Student: The target is Dps, a DNA-binding ferritin-like protein: MLVDKLKVVLANTFTMYMKTHGYHWNVIGSDFPQYHDFFGDLYAEVHGAVDDIAEQLRQINSFAPGSLQRMKELSELEEDDLVPNAAKMVVNLIAANDKVLLSLVECYEMAEEAKEYGLSNFLQDRITAHKKHGWMLKATAGQKS

The starting minibinder is: SDEEEELESQLNPEDQKIFRELRREFREFMRARGFDGGSEAAREAFRAMMNLAREQFKFRKERREKQRERAAAAAQ

Backbone model:
């Protein structure tokens, strides 16, 4: 159902933001300034989208999930138990970003079928943003491999 | 490059501004990460940026076309 998928998109986006923000806090090593700045820009863009997604839920007559427990239950992303090294952080973010992208594409297709064109336009913008994130993450991984 | 100029020539002014900003951000990303401009990694990153740009502007063009079609249908 469209509403349920959009709630998954919200939780995936929030969880990716939290992963990236935590990596921004904890990254160390010789490339610290580069990773710190990159993760900083990344979490800020992703975090900025969370409120926009929640507003889309409100516009289609749903409450937005607003607790950590609900975000954890809905999210498809894996969480970290320990702080990974910088190279693993990038690999983990590529995987997280791919899951966010998949949920966005699925939600976009449902929005188009439901003729929710304002929502589908918004979702396409989010897809573009996450493709850009994926490109930057993969370029970063290739440089350090 | 010739690819950047060719793509820009196909865009409306609003999308040209977006493309210039994307290219600025790309250059800053590459500089901040220390990419060697002649390396294969830099060339791959550039190709990826251009593919993203082409896709984004295709979607934006299609969205404008759909908007016009929907508006025309509503006016009937």
């Amino acid at each position: 159902m469209l509403v349920d998928k959009l709630k998954v998109v919200l939780a995936n986006t929030f969880t990716m933001y939290m992963k990236t923000h935590g990596y921004h806090w904890n990254v160390i090593g010789s490339d610290f300034p580069q990773y710190h700045d990159f993760f900083g820009d990344l979490y800020a863009e992703v975090h900025g989208a969370v409120d926009d997604i929640a507003e889309q839920l409100r516009q289609i007559n749903s409450f937005a999930p607003g607790s950590l427990q609900r975000m954890k239950e809905l999210s498809e992303l894996e969480e970290d138990d320990l702080v990974p090294n910088a190279a693993k952080m990038v690999v983990n973010l590529i995987a997280a970003n791919d899951k966010v992208l998949l949920s966005l594409v699925e939600c976009y297709e449902m929005a188009e079928e439901a003729k929710e064109y304002g929502l589908s336009n918004f979702l396409q913008d989010r897809i573009t943003a996450h493709k850009k994130h994926g490109w930057m993450l993969k370029a970063t991984a290739g440089q350090k491999s | 490059s010739d690819e950047e100029e060719e793509l820009e020539s196909q865009l409306n002014p609003e999308d040209q501004k977006i493309f210039r900003e994307l290219r600025r951000e790309f250059r800053e990303f590459m500089r901040a990460r220390g990419f060697d401009g002649g390396s294969e990694a830099a060339r791959e990153a550039f190709r990826a940026m251009m593919n993203l740009a082409r896709e984004q502007f295709k979607f934006r063009k299609e969205r404008r076309e759909k908007q016009r079609e929907r508006a025309a249908a509503a006016a009937q």

Tutor: Every complex we discuss is a model, so its contacts and binding outcomes are predictions rather than measurements.

Student: What happens with F35->N in the binder's loop and L52->F in its third helix?

Tutor: Predicted binding stays about the same. N35 gives up the packing against target A139 and Q143, while F52 keeps leucine's contacts with target K131, K132 and W135 and adds T128. A loss and a gain may cancel. The starting design remains our reference, the best so far.

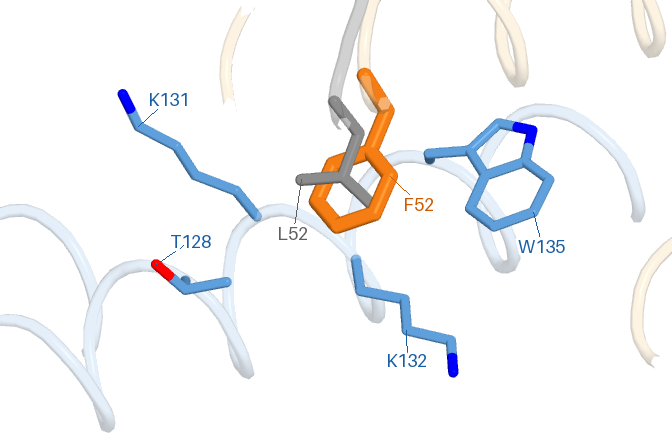
L52->F beside target T128, K131, K132 and W135, with the old side chain gray, the new one orange and the target's residues blue. Here and below, any dashes link polar atoms that lie close in one sampled model; a bond that most other predictions lack is treated as absent in the text.

Student: And E25->A with F26->R, in the second helix?

Tutor: That step is predicted to impair binding. In the reference, E25 forms a salt bridge with target K132, and F26 lies against W135. The variant has no reliable pose, but removing an acid and adding a positive charge near a lysine could both hurt.

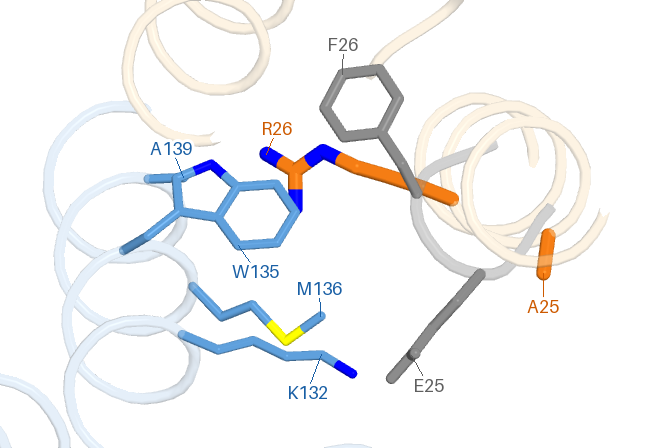
E25->A and F26->R laid onto the reference's pose, near target K132, W135, M136 and A139.

Student: What about A48->N and R63->E, in the third helix?

Tutor: The pair is predicted to impair binding, and its placement is uncertain. A48 only grazes target W135, whereas R63 hydrogen-bonds to the backbone of target N121 and pairs with D125. Glutamate would face a like charge there, a plausible cause, though N48 may contribute.

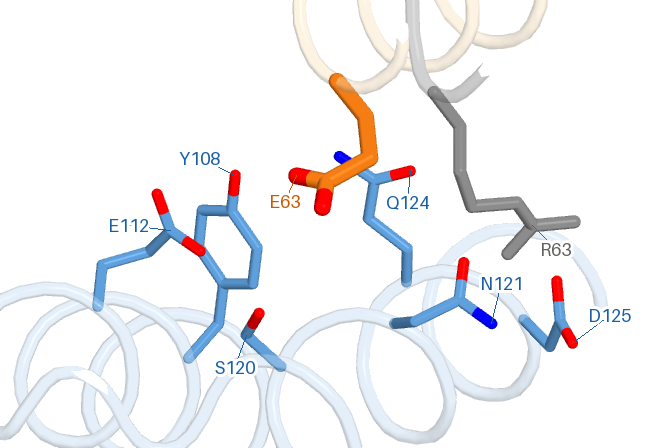
R63->E among target Y108, E112, S120, N121, Q124 and D125.

Student: Suppose we take A48->G with L52->W.

Tutor: Together they are predicted to improve binding, and both enter the reference. G48 skims target W135 as alanine did. W52 lies against target T128, K131 and K132 and adds a hydrogen bond to the T128 backbone. Tryptophan offers a broad ring and an NH donor, which probably suits this spot, though this step cannot separate the changes.

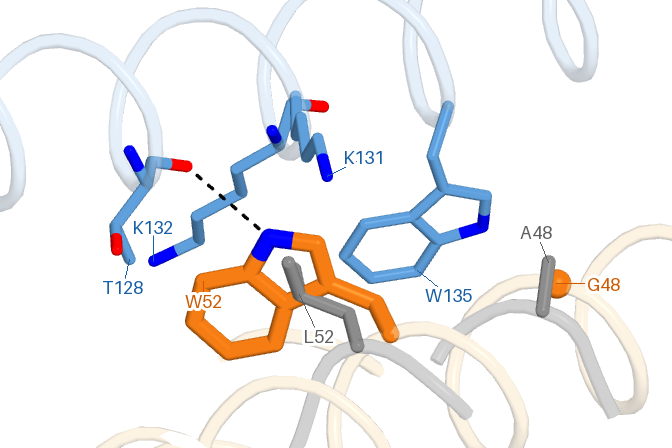
L52->W and A48->G beside target T128, K131, K132 and W135.

Student: How do L22->F and F26->L fare in the second helix?

Tutor: They are predicted to impair binding severely. Both original residues rest on target W135, and the variant finds no dependable pose. Both replacements are hydrophobic, so shape may matter here as much as oiliness.

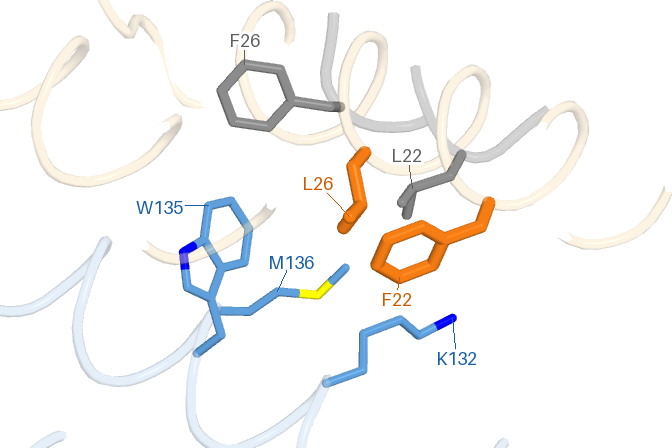
L22->F and F26->L near target K132, W135 and M136.

Student: What does K66->R do, farther along the third helix?

Tutor: It leaves predicted binding essentially unchanged. Lysine brushes target E112, and arginine also brushes Y108 and Q124, without a firm contact. K66 stays.

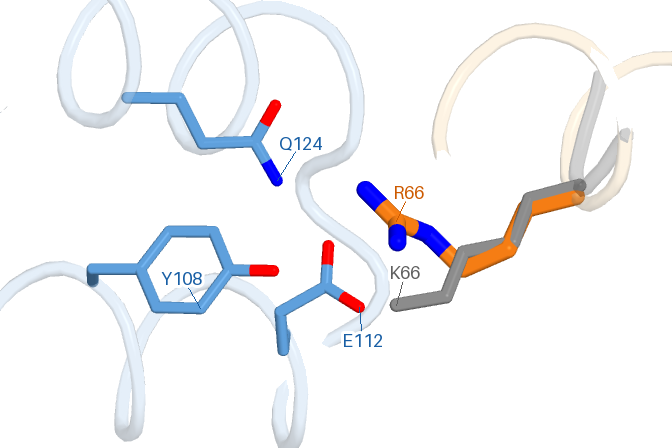
K66->R near target Y108, E112 and Q124.

Student: And F29->Y in the second helix with A45->L in the third?

Tutor: This step is predicted to impair binding greatly, leaving no trustworthy pose. F29 sits against target M136 and A139, and A45 makes a backbone hydrogen bond with W135. A hydroxyl on that nonpolar patch, or extra bulk so close to the target, could be responsible.

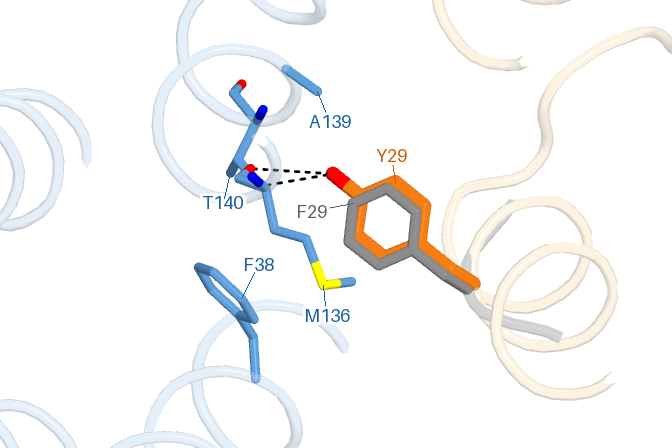
F29->Y near target F38, M136, A139 and T140.

Student: What about N51->D and E55->T, a turn apart in the third helix?

Tutor: They are predicted to improve binding markedly, and the reference takes both. N51 had no lasting target contact, while E55 formed a salt bridge with target K131. Now D51 supplies that bridge and T55 hydrogen-bonds to the same lysine, so two polar partners may hold it better than one. Elsewhere, binder F29 gains packing on target W135 and M30 on A139, while L22 leaves W135.

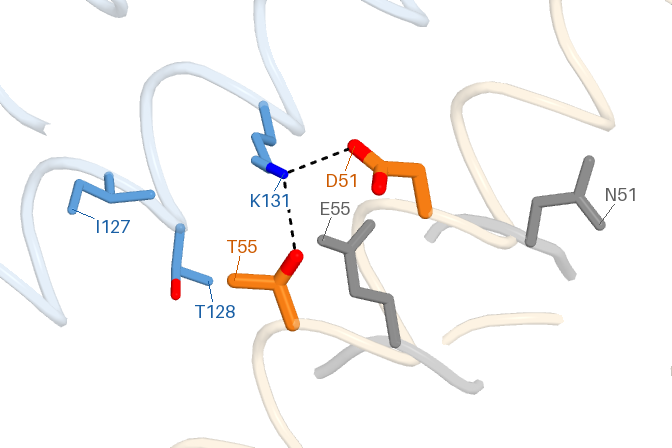
E55->T and N51->D beside target I127, T128 and K131.

Student: How about E44->Q and E62->L, also in that helix?

Tutor: These are predicted to impair binding. Q44 loses glutamate's contact with target K138, and L62 cannot make the hydrogen bond that E62 gave target Y108. Either loss could matter.

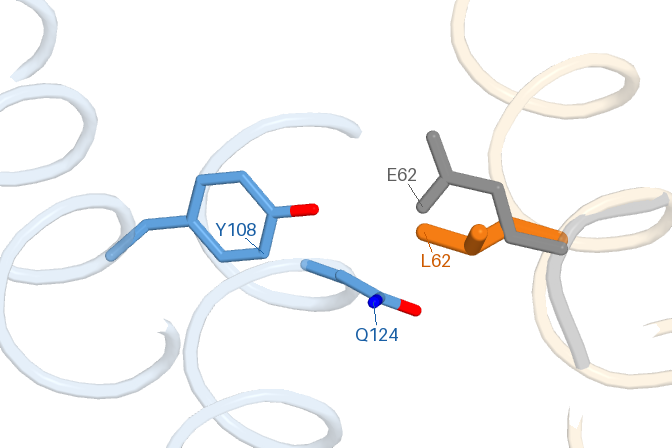
E62->L near target Y108 and Q124.

Student: Does K66->R behave differently on the current reference?

Tutor: Again, predicted binding hardly moves. K66 now has a salt bridge with target E112, which arginine preserves while adding packing on Y117. Either positive side chain seems to serve, and lysine stays.

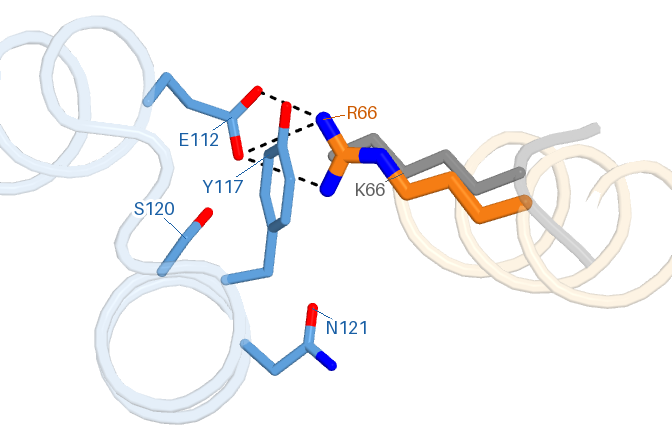
K66->R near target E112, Y117, S120 and N121.

Student: What follows from E25->F in the second helix and Q56->M in the third?

Tutor: The prediction is about level, so neither is kept. F25 trades the salt bridge with target K132 for packing on K132, W135 and M136, and M56 touches T128 as glutamine did. The new packing may offset the lost bridge and the contacts that binder A41, E44 and A45 give up.

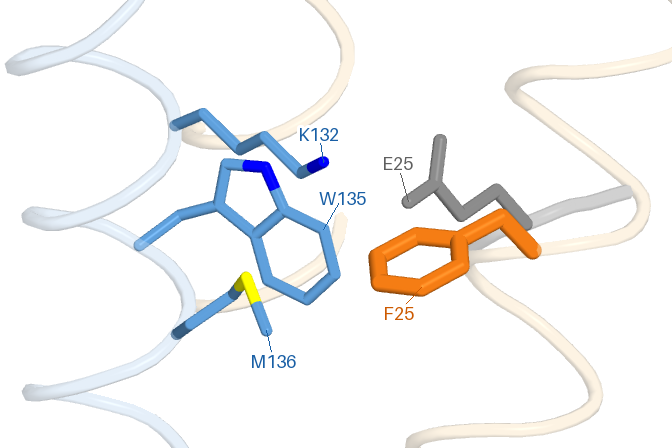
E25->F beside target K132, W135 and M136.

Student: And A45->G with R63->Y?

Tutor: That combination is predicted to impair binding sharply, with no convincing pose. Glycine removes the methyl group resting on target A139 and can loosen a helix. Tyrosine lacks the charge for R63's bridge to target D125, and is unlikely to reproduce its hydrogen bonds to N121 and Q124.

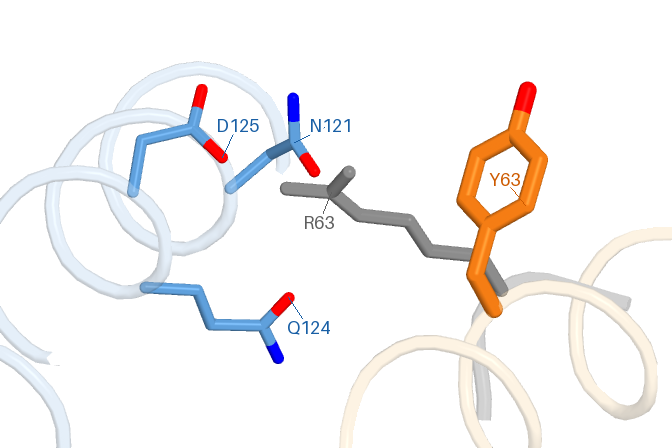
R63->Y near target N121, Q124 and D125.

Student: What about F59->L and K66->L, both in the third helix?

Tutor: They are predicted to impair binding heavily, and the model cannot place the binder with confidence. F59 covers target Y108, Q124 and I127, which leucine may be too small to span. L66 also forfeits the charge pairing with E112.

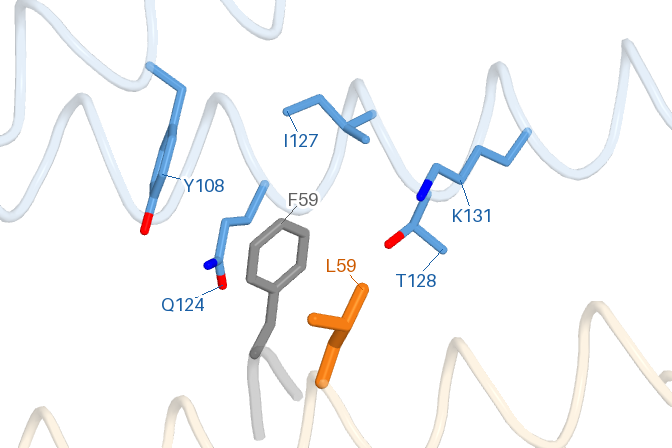
F59->L near target Y108, Q124, I127, T128 and K131.

Student: Suppose we pair F35->P with F59->N.

Tutor: This too is predicted to impair binding greatly, without a settled pose. Proline could reshape the loop where F35 meets target A139, G142 and Q143, and asparagine offers little for I127 to pack against. Both steps that remove the ring at 59 fare badly, though each includes another change.

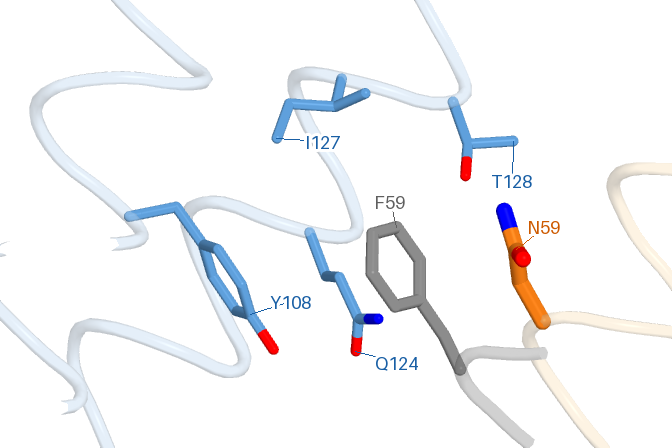
F59->N near target Y108, Q124, I127 and T128.

Student: How does F35->Y do alongside A45->G?

Tutor: The step is predicted to impair binding substantially. Y35 gains hydrogen bonds to the backbone of target A139 and Q143, but G45 only grazes A139. Binder F29, D51 and W52 each lose some packing, while new contacts form with target T128. Glycine at 45 appears in two large declines, making it a suspect, though it is never tested alone.

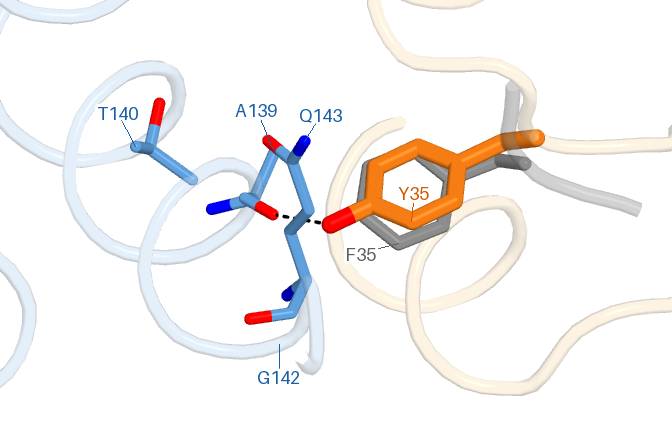
F35->Y beside target A139, T140, G142 and Q143.

Student: What if we make only W52->L?

Tutor: Restoring leucine is predicted to impair binding. It still touches target T128, K131 and K132, but loses the hydrogen bond to the T128 backbone and the contact tryptophan has with W135 in this reference. Binder T55 also loses its hydrogen bond to K131. This isolates a contribution from W52, which stays.

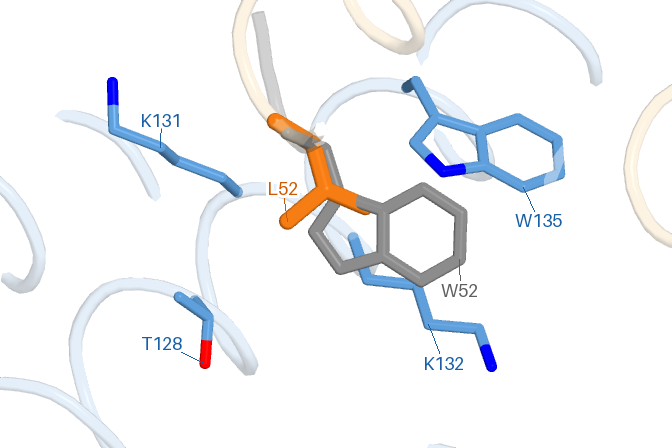
W52->L beside target T128, K131, K132 and W135.

Student: And A45->L with M49->F, in the third helix?

Tutor: The pair is predicted to impair binding. L45 keeps target A139 and reaches K138, and F49 meets W135 as methionine did. However, binder M30, A41 and E44 lose contacts, while R33 and F59 gain some. The added bulk may shift how the helices sit.

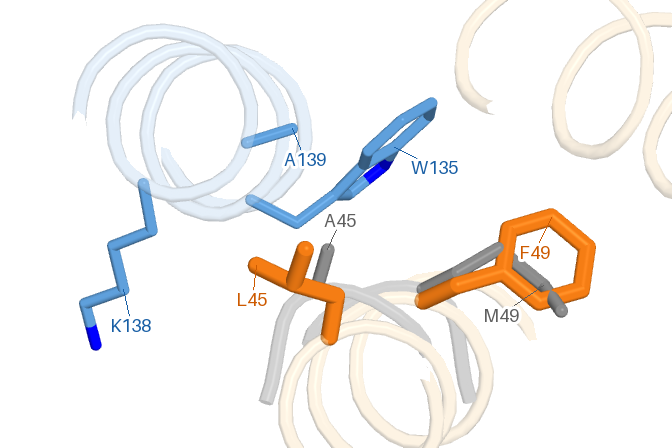
A45->L and M49->F beside target W135, K138 and A139.

Student: What does F35->V do by itself?

Tutor: It is predicted to improve binding, and joins the reference. Of phenylalanine's partners, target A139, G142 and Q143, valine keeps only G142. Binder R33 gains a backbone-to-backbone hydrogen bond with target K144, and A45 reaches K138, although A41 and E44 lose contacts. The smaller side chain may let the target's tail settle differently, but the contacts alone do not establish why.

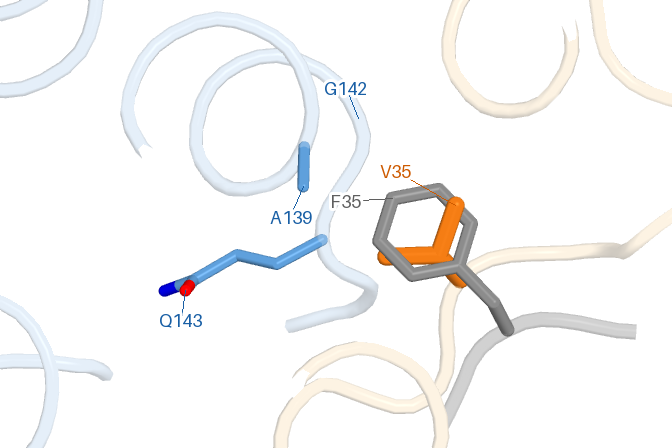
F35->V beside target A139, G142 and Q143.

Student: Which design comes out best overall?

Tutor: The one carrying F35->V, A48->G, N51->D, L52->W and E55->T, predicted to bind far better than the start and modeled with a confident interface: SDEEEELESQLNPEDQKIFRELRREFREFMRARGVDGGSEAAREAFRGMMDWARTQFKFRKERREKQRERAAAAAQ

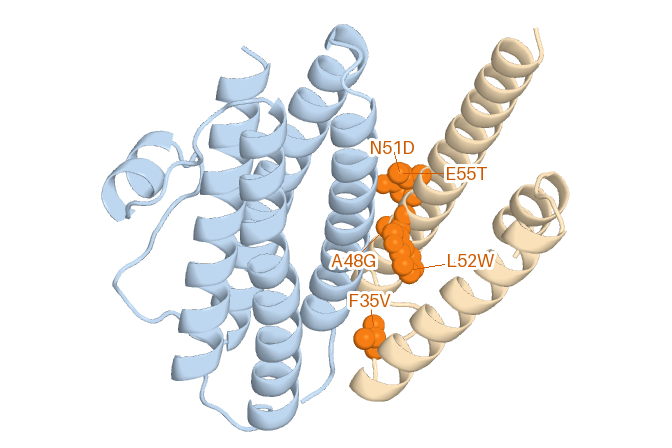
The final complex, with the target pale blue, the binder pale orange and side chains that differ from the start as orange spheres.

Student: So what does this target want from a binder?

Tutor: The predictions favor nonpolar packing around target W135, M136 and A139, supplied by binder F26, F29, M30 and M49, with a small alanine at 45 and a compact valine at 35. They favor tryptophan at 52 against target T128, K131 and K132, and phenylalanine at 59 over Y108, Q124 and I127.

Around that packing, they favor matched polar partners: binder D51 and T55 for target K131, E62 for Y108, R63 for N121, Q124 and D125, and lysine or arginine at 66 for E112. Position 25 appears more tolerant.

They argue against returning to leucine at 52. With less certainty, since these changes come in pairs, they also disfavor losing the rings at 26 or 59, tyrosine at 29, glycine or leucine at 45, and removing the positive charge at 63.